The surface to be covered is a face of β-strands, with a neighbouring helix and loops, on an anti-sigma regulatory factor from Methylopumilus. All structures and binding effects here are computed predictions, not measurements.

Target sequence: MGLNNMNALKINLTKNISDLTILVTKLEQFFQENNTPSISMPMTLILEELYTNTITHGASDGRDVFIEINLGIDKDELIMTYKDNGIPFNVLELPEPDLNASIENREVGGLGVHYVKALTDSVEYEYVEKHNVLKMKKKLSG

Starting antibody Fv: VH: QVQLVQSGAEVKKPGASVKVSCKAFGYTFTNHTIHWVRQAPGQGLEWVGWINPYSGGTNYAQKFQGRVTMTRDTSISTAYMELSRLRSDDTAVYYCAREQLPSPGFEIWGQGTMVTVSS VL: DIQMTQSPSSVSASVGDRVTIACRASESIISYLNWYQQRPGKAPQLLIYAASNLESGVPSRFSGSGSGTDFTLTINSLQPEDFATYYCQQDYYAPYTFGGGTKLEIK

Predicted starting complex, target first:
């Protein structure tokens, strides 16, 4: 048996909310195949919030929106990249949510910033070639 | 002028290896997945695999597992595909292609590299 | 692996005709379907992505439709430059397989 491609995953999503079931299924399979099933839920939370931000903010001018998610595991480091072609929007510039505020007073999308900062070790944002790019890293051992 | 420029045609004997290069121009190389697709003479298109130039992560069609290796050198914006233990049915034009990110589809293709495997 | 079946394998048509090419996936790929045109001796060129979106610079006589497992490429009012081979491709799940191609020939 030769080396296989279980160390990398690419997921394409559209603005169709039903695509999120695909995300969950593919993440669970990927992390199970890489013997790290416990991080599937935390990474799914991040990616769902990023997706929601894209749909809420990135498609506000009515454009067709496409999302690409890349995951790679190199030894004990997860590299995760989230890309969308929405309007320029740096999710890291959103205020962190006031978790003591009522639901009515919480800003939309602030939970994604919270999850990224709490659940990853590094994050970078850039807007390049007409798309938003969020690059995240997480040490898996620990 | 976004483009992919591939290395020249190769003639190889069965059992040898070939390494095809694909140099990117006019864009940020690490932001776009590079796919490899081959086409035997008179035949259709066959996906070989992809490489993510940012992470170095790869994904190969099962048919090529164990014989193909995709790499990149980000300092010169170049992707490589190496195919080993060549057989006569590996004779094909090998293309590299870039995704239109994050839109799906391979928008930019290299010119192709003819690899001929003959005894 | 997701199998992609194109039909017909070839079609003869005249300039001005309307042509329809079918592509069927062995399992649902939702709308993760691309169409390519390949002229003899040239690399493929993207025509349509995500089932129905025209790539920039592609004439409006080309259109794509379908979702799930059944997809169609339609060329209205064929032009001389449209005589080529057409491939569908899914990019829902690797390996990103292509259909067998449809050769469109001048009658």
């Amino acid at each position: 048996m030769g080396l296989n491609n279980m160390n990398a995953l690419k997921i394409n999503l559209t603005k169709n909310i039903s695509d999120l079931t695909i995300l969950v299924t593919k993440l669970e399979q990927f992390f199970q195949e890489n013997n790290t099933p416990s991080i599937s839920m935390p990474m799914t939370l991040i990616l769902e919030e990023l997706y929601t931000n894209t749909i809420t903010h990135g498609a506000s001018d009515g454009r067709d929106v496409f999302i690409e998610i890349n995951l790679g595991i190199d030894k004990d480091e997860l590299i995760m990249t989230y890309k969308d072609n929405g309007i320029p929007f740096n999710v890291l510039e959103l205020p962190e949510p006031d978790l003591n505020a009522s639901i009515e007073n919480r800003e939309v999308g602030g939970l994604g910033v919270h999850y990224v900062k709490a659940l990853t070790d590094s994050v970078e944002y850039e807007y390049v070639e007409k798309h938003n790019v969020l690059k995240m890293k997480k040490k898996l051992s620990g | 002028q976004v483009q992919l420029v591939q290395s020249g045609a190769e003639v190889k004997k069965p059992g040898a290896s070939v390494k095809v290069s694909c140099k990117a121009f006019g864009y940020t190389f690490t932001n776009h997945t590079i796919h490899w697709v081959r086409q035997a003479p008179g035949q259709g298109l066959e996906w070989v695999g992809w490489i993510n130039p940012y992470s170095g992560g790869t994904n190969y069609a099962q048919k090529f597992q164990g014989r193909v290796t995709m790499t990149r050198d980000t300092s010169i914006s170049t992707a490589y595909m190496e195919l080993s233990r060549l057989r006569s049915d590996d004779t094909a034009v090998y293309y590299c292609a870039r995704e239109q990110l994050p839109s799906p589809g391979f928008e930019i293709w290299g010119q192709g590299t003819m690899v001929t495997v003959s005894s | 692996d997701i199998q992609m079946t194109q039909s017909p394998s070839s079609v003869s048509a005249s300039v001005g005709d309307r042509v329809t090419i079918a592509c069927r996936a062995s399992e649902s790929i939702i709308s993760y379907l691309n169409w390519y045109q390949q002229r003899p001796g040239k690399a493929p060129q993207l025509l349509i992505y995500a089932a129905s979106n025209l790539e920039s610079g592609v004439p409006s006589r080309f259109s794509g439709s379908g979702s799930g497992t059944d997809f169609t490429l339609t060329i209205n009012s064929l032009q001389p430059e449209d005589f080529a081979t057409y491939y569908c491709q899914q990019d829902y799940y690797a390996p990103y397989t292509f259909g067998g191609g449809t050769k469109l020939e001048i009658k």

Numbering is sequential along each chain. Antibody residues are marked VH or VL, and all others belong to the target.

## Candidate 1

Q: The starting design has no reliable pose, so its contacts are unknown. Is the interaction likely to be reinforced by VH p.Ser55Arg in CDR-H2?

A: No, likely undermined. The pose stays uncertain, leaving no contacts to explain why.

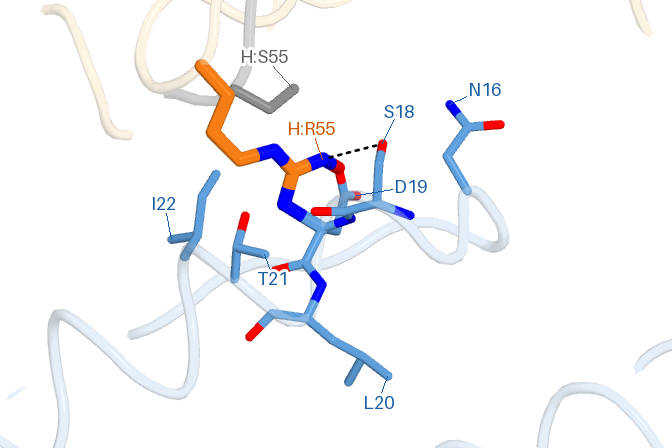
VH p.Ser55Arg is overlaid on the candidate's pose near target Asp19 and Ile22, with the old side chain gray, the new one orange and target residues blue. These views use one predicted model apiece and draw its polar contacts as dashes; a bond that most other predictions lack is treated as absent in the text.

## Candidate 2

Q: VL p.Tyr32Asp + p.Asn53Ser alters CDR-L1 and CDR-L2 residues with no known partners. Which bin fits: stronger binder, weaker binder, or no change?

A: Predicted weaker binder. Without a trustworthy pose, the cause is unclear.

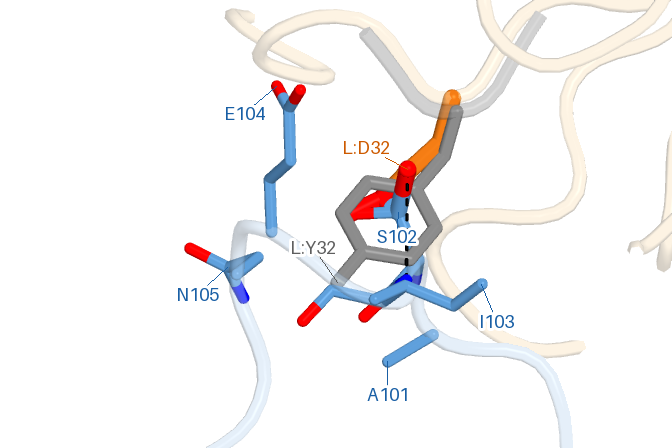
VL p.Tyr32Asp is overlaid on the candidate's pose near target Ile103 and Glu104.

## Candidate 3

Q: Will the target be bound less tightly after VL p.Tyr92Trp + p.Tyr96Asp, which replaces two CDR-L3 tyrosines whose contacts are unknown?

A: Yes, less tightly, by prediction. Neither the larger ring nor the acid can be placed reliably.

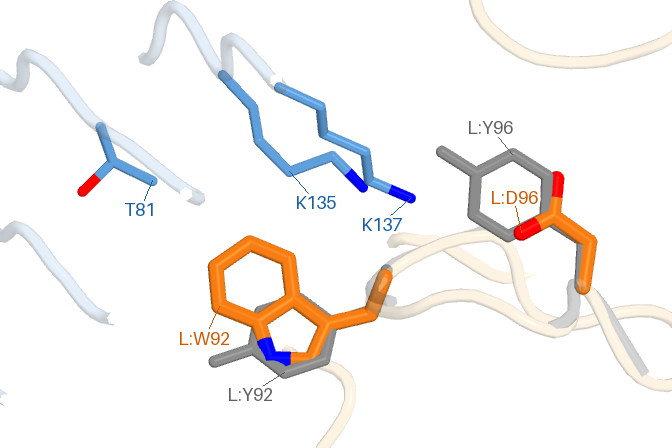
VL p.Tyr92Trp + p.Tyr96Asp is overlaid on the candidate's pose near target Thr81, Lys135 and Lys137.

## Candidate 4

Q: VH p.Pro102Asp trades a rigid CDR-H3 residue, with no established contacts, for an acid. Is the interaction likely to be reinforced?

A: No, likely undermined. The pose is unresolved, and the starting design remains the running best.

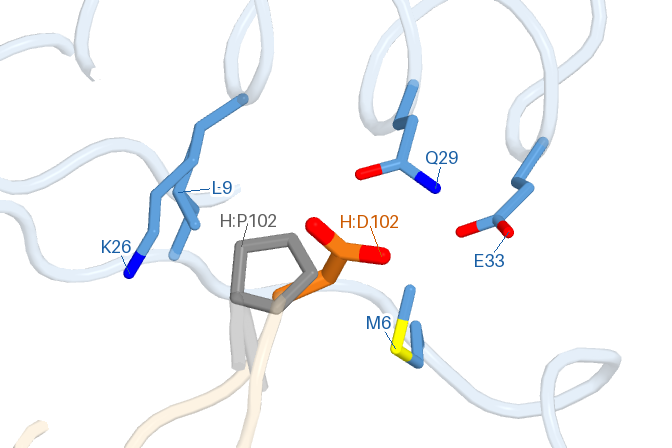
VH p.Pro102Asp is overlaid on the candidate's pose near target Lys26, Gln29 and Glu33.

## Candidate 5

Q: VH p.Asn52Phe + p.Ser55Phe makes two small polar CDR-H2 residues, their partners unknown, aromatic. Stronger binder, weaker binder, or no change?

A: A far stronger predicted binder, and the new running best. A clear pose emerges, with VH Phe52 against target Asn70 and Thr81, and VH Phe55 across Asn70, Leu71, Gly72 and Ile79. The rings probably anchor the antibody by burying this uncharged strand patch, though their shares cannot be separated here.

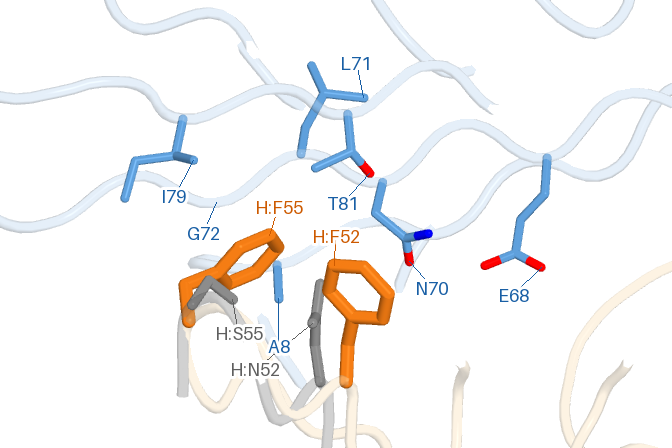
VH p.Asn52Phe + p.Ser55Phe is shown with target Asn70, Leu71, Gly72, Ile79 and Thr81.

## Candidate 6

Q: In CDR-H3, VH Glu99 forms a salt bridge with target Lys10 and a hydrogen bond with Asn12, but lies near the like-charged Glu68. In CDR-L3, VL Tyr92 rests on Ile22. Will the target be bound less tightly after VH p.Glu99Lys + VL p.Tyr92Phe?

A: Yes, predicted binding is far looser, and the pose becomes unreliable. Repelling Lys10 may outweigh any attraction to Glu68, although the lost tyrosine hydroxyl could also matter.

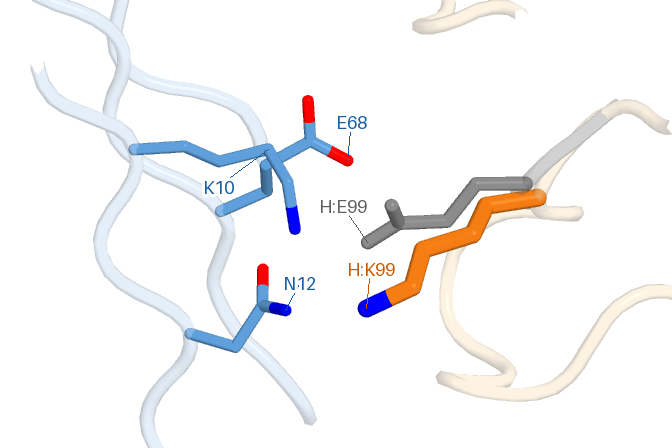
VH p.Glu99Lys is overlaid on the earlier pose beside target Lys10, Asn12 and Glu68.

## Candidate 7

Q: VL Tyr93 in CDR-L3 only grazes Lys26 on the target's helix. Is the interaction likely to be reinforced by VL p.Tyr93Asp?

A: Yes, likely reinforced, and the change is kept. VL Asp93 forms a salt bridge with Lys26, while VL Tyr32 gains packing against Asp19. A complementary charge seems to suit the lysine better than a glancing ring.

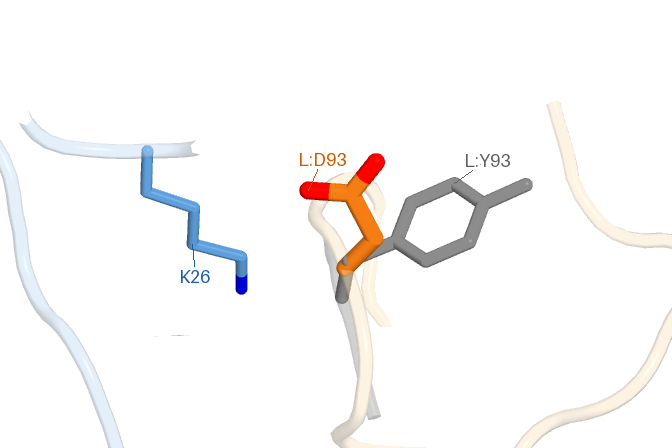
VL p.Tyr93Asp is shown with target Lys26.

## Candidate 8

Q: VH Phe55 covers the strand patch around Gly72, and VH Pro102 meets Phe66 in a target loop. Where does VH p.Phe55Leu + p.Pro102Leu belong: stronger, weaker, or no change?

A: Far weaker predicted binding, with no dependable pose. Leucine is hydrophobic but has neither phenylalanine's flat face nor proline's rigidity, and either loss could be responsible.

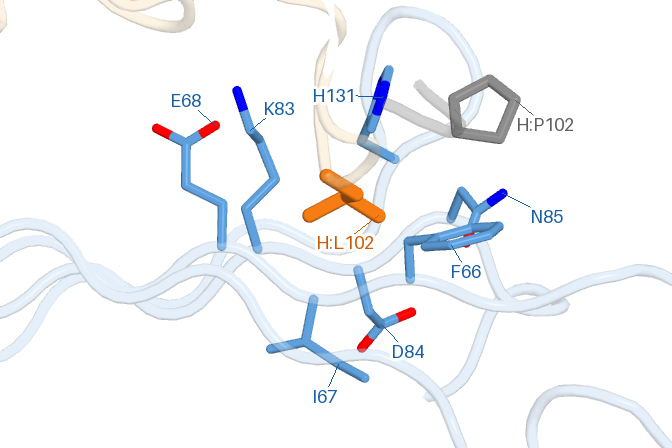
VH p.Pro102Leu is overlaid on the earlier pose near target Phe66 and His131.

## Candidate 9

Q: VH Asn31 in CDR-H1 hydrogen-bonds to target Lys135 and, through its backbone, to Lys83. Will the target be bound less tightly after VH p.Asn31Ile?

A: No, about equally tightly in the model, so the running best stands. The backbone bond survives, and new packing against Val133 plausibly offsets the lost bond to Lys135.

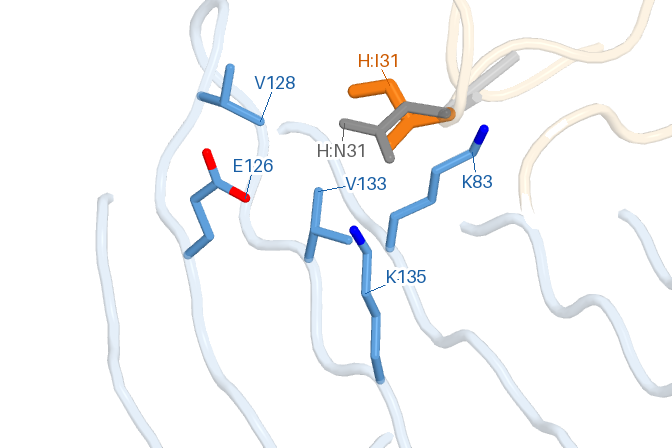
VH p.Asn31Ile is shown with target Lys83, Val133 and Lys135.

## Candidate 10

Q: VH Leu101 in CDR-H3 nestles among target Phe66, Ile67, Glu68, Lys83, Asp84 and His131, its backbone bonding to His131. Is VH p.Leu101Phe likely to reinforce the interaction?

A: No, likely left about as is, and leucine stays. The ring also reaches Asn85, but the backbone bond disappears. Among other shifts, VH Thr33 switches its hydrogen bond from Glu68 to Lys10, and VH Asn31 loses its bond to Lys135. Gains and losses appear to cancel.

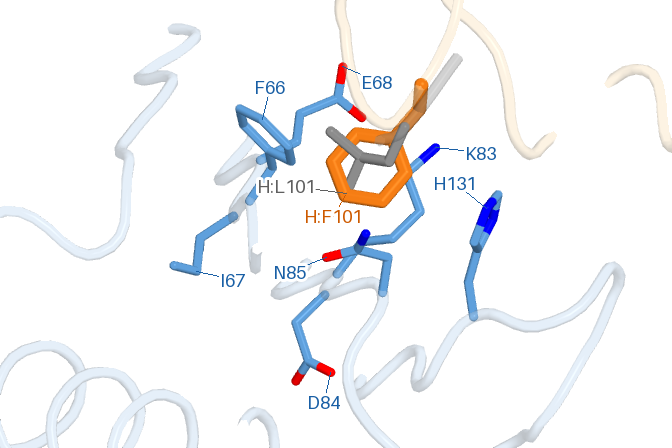
VH p.Leu101Phe is shown with target Phe66, Lys83, Asn85 and His131.

## Candidate 11

Q: VH p.Phe55Arg replaces the ring lying on target Asn70, Leu71, Gly72 and Ile79. Stronger binder, weaker binder, or no change?

A: A far weaker binder is predicted, without a settled pose. This lone change shows that VH position 55 matters in the model, probably because burying a charge on this largely nonpolar patch is costly.

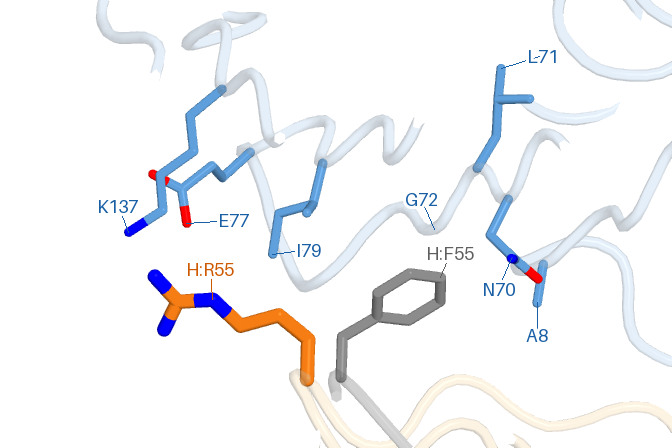
VH p.Phe55Arg is shown with target Asn70, Gly72, Ile79 and Lys137.

## Candidate 12

Q: VH Phe55 covers that same patch, while VL Ser31 in CDR-L1 has no lasting contact. Will the target be bound less tightly after VH p.Phe55Ile + VL p.Ser31Asn?

A: Yes, looser binding is expected. VH Ile55 touches Met6, Asn70, Leu71 and Ile79 but misses Gly72. VL Asn31 just brushes Thr14, and VL Tyr32 loses its packing against Asp19. A branched side chain may cover the glycine less well than a flat ring, though neither change is tested alone.

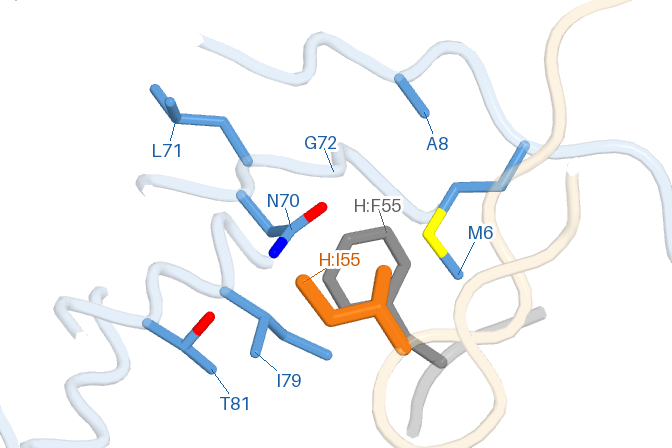
VH p.Phe55Ile is shown with target Met6, Asn70, Gly72 and Ile79.

## Candidate 13

Q: VL Tyr32 lies against target Asn12, Leu13, Thr14, Asp19 and Ile22, hydrogen-bonding to Asp19 and the backbones of Asn12 and Thr14. Is VL p.Tyr32Thr likely to reinforce the interaction?

A: No, it likely undermines it. VL Thr32 makes no stable contact, and VH Thr33 loses its bond to Glu68. Threonine keeps a hydroxyl but seems too short to reach where strand meets helix.

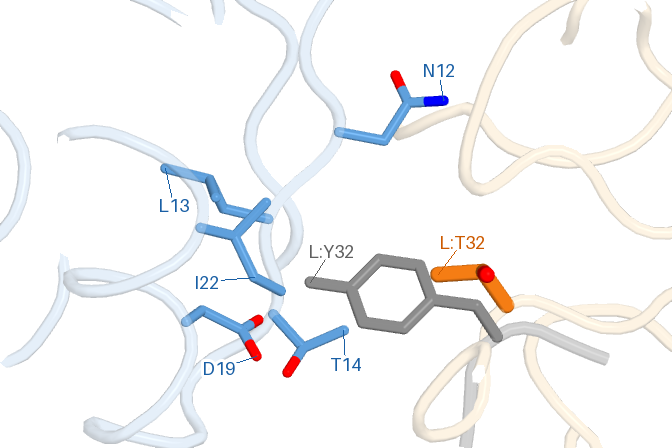
VL p.Tyr32Thr is shown with target Asn12, Leu13, Thr14, Asp19 and Ile22.

## Candidate 14

Q: VL Ile30 in CDR-L1 leans on target Ile22, and VL Asp91 in CDR-L3 skims Asn12. Which bin fits VL p.Ile30Arg + p.Asp91Asn: stronger, weaker, or no change?

A: Stronger predicted binding, and both changes are kept. VL Arg30 still meets Ile22, adding a salt bridge to Asp19 and hydrogen bonds to Thr21 and the Ser18 backbone. VL Asn91 only skims Asn12. The contacts point to arginine's long stem and charged tip, but removing the acid may also help.

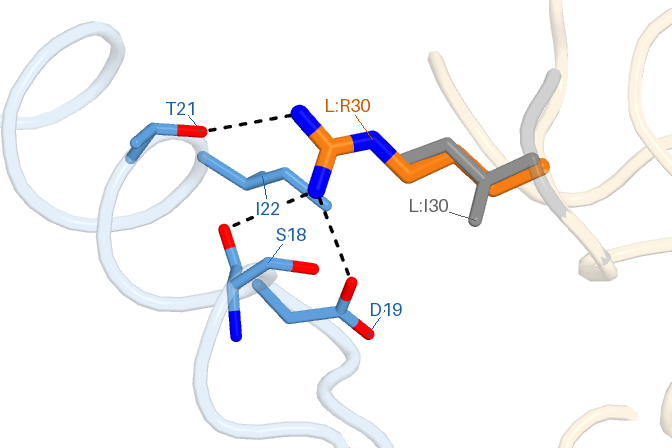
VL p.Ile30Arg is shown with target Ser18, Asp19, Thr21 and Ile22.

## What the predictions favor

Candidate 14 is the overall best, predicted to bind far more strongly than the start. It carries VH p.Asn52Phe + p.Ser55Phe and VL p.Ile30Arg + p.Asp91Asn + p.Tyr93Asp.

Final sequence: VH: QVQLVQSGAEVKKPGASVKVSCKAFGYTFTNHTIHWVRQAPGQGLEWVGWIFPYFGGTNYAQKFQGRVTMTRDTSISTAYMELSRLRSDDTAVYYCAREQLPSPGFEIWGQGTMVTVSS VL: DIQMTQSPSSVSASVGDRVTIACRASESIRSYLNWYQQRPGKAPQLLIYAASNLESGVPSRFSGSGSGTDFTLTINSLQPEDFATYYCQQNYDAPYTFGGGTKLEIK

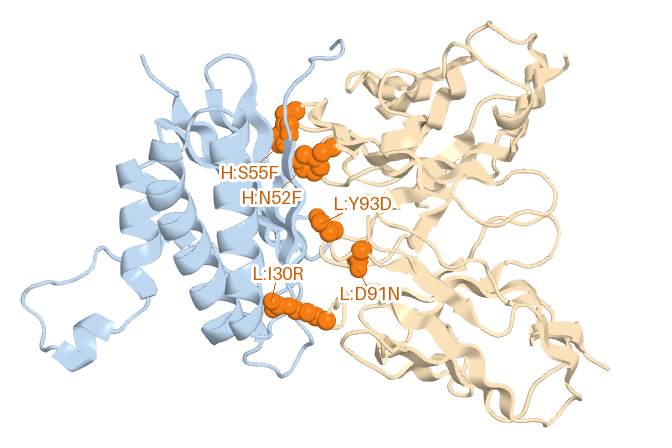
The whole complex shows the target in pale blue and the antibody in pale orange, with side chains that differ from the start as orange spheres.

On the strands, the predictions favor aromatic cover: VH Phe52 and Phe55 over the patch around target Asn70 and Ile79, flanked by VH Trp50 and Tyr54. They also favor keeping the acidic VH Glu99 opposite Lys10, a hydrophobic side chain at VH 101, and VH Pro102 against Phe66.

Along the helix, they favor complementary charges, with VL Arg30 facing Asp19 and VL Asp93 facing Lys26, and a tyrosine at VL 32 to bridge helix and strand.

VH 31 tolerates isoleucine and VH 101 phenylalanine, without predicted gain. The predictions argue most directly against arginine at VH 55 and a short side chain at VL 32. Less certainly, since these come from paired changes, they discourage aliphatic replacements at VH 55, charge reversal at VH 99 and losing the proline at VH 102.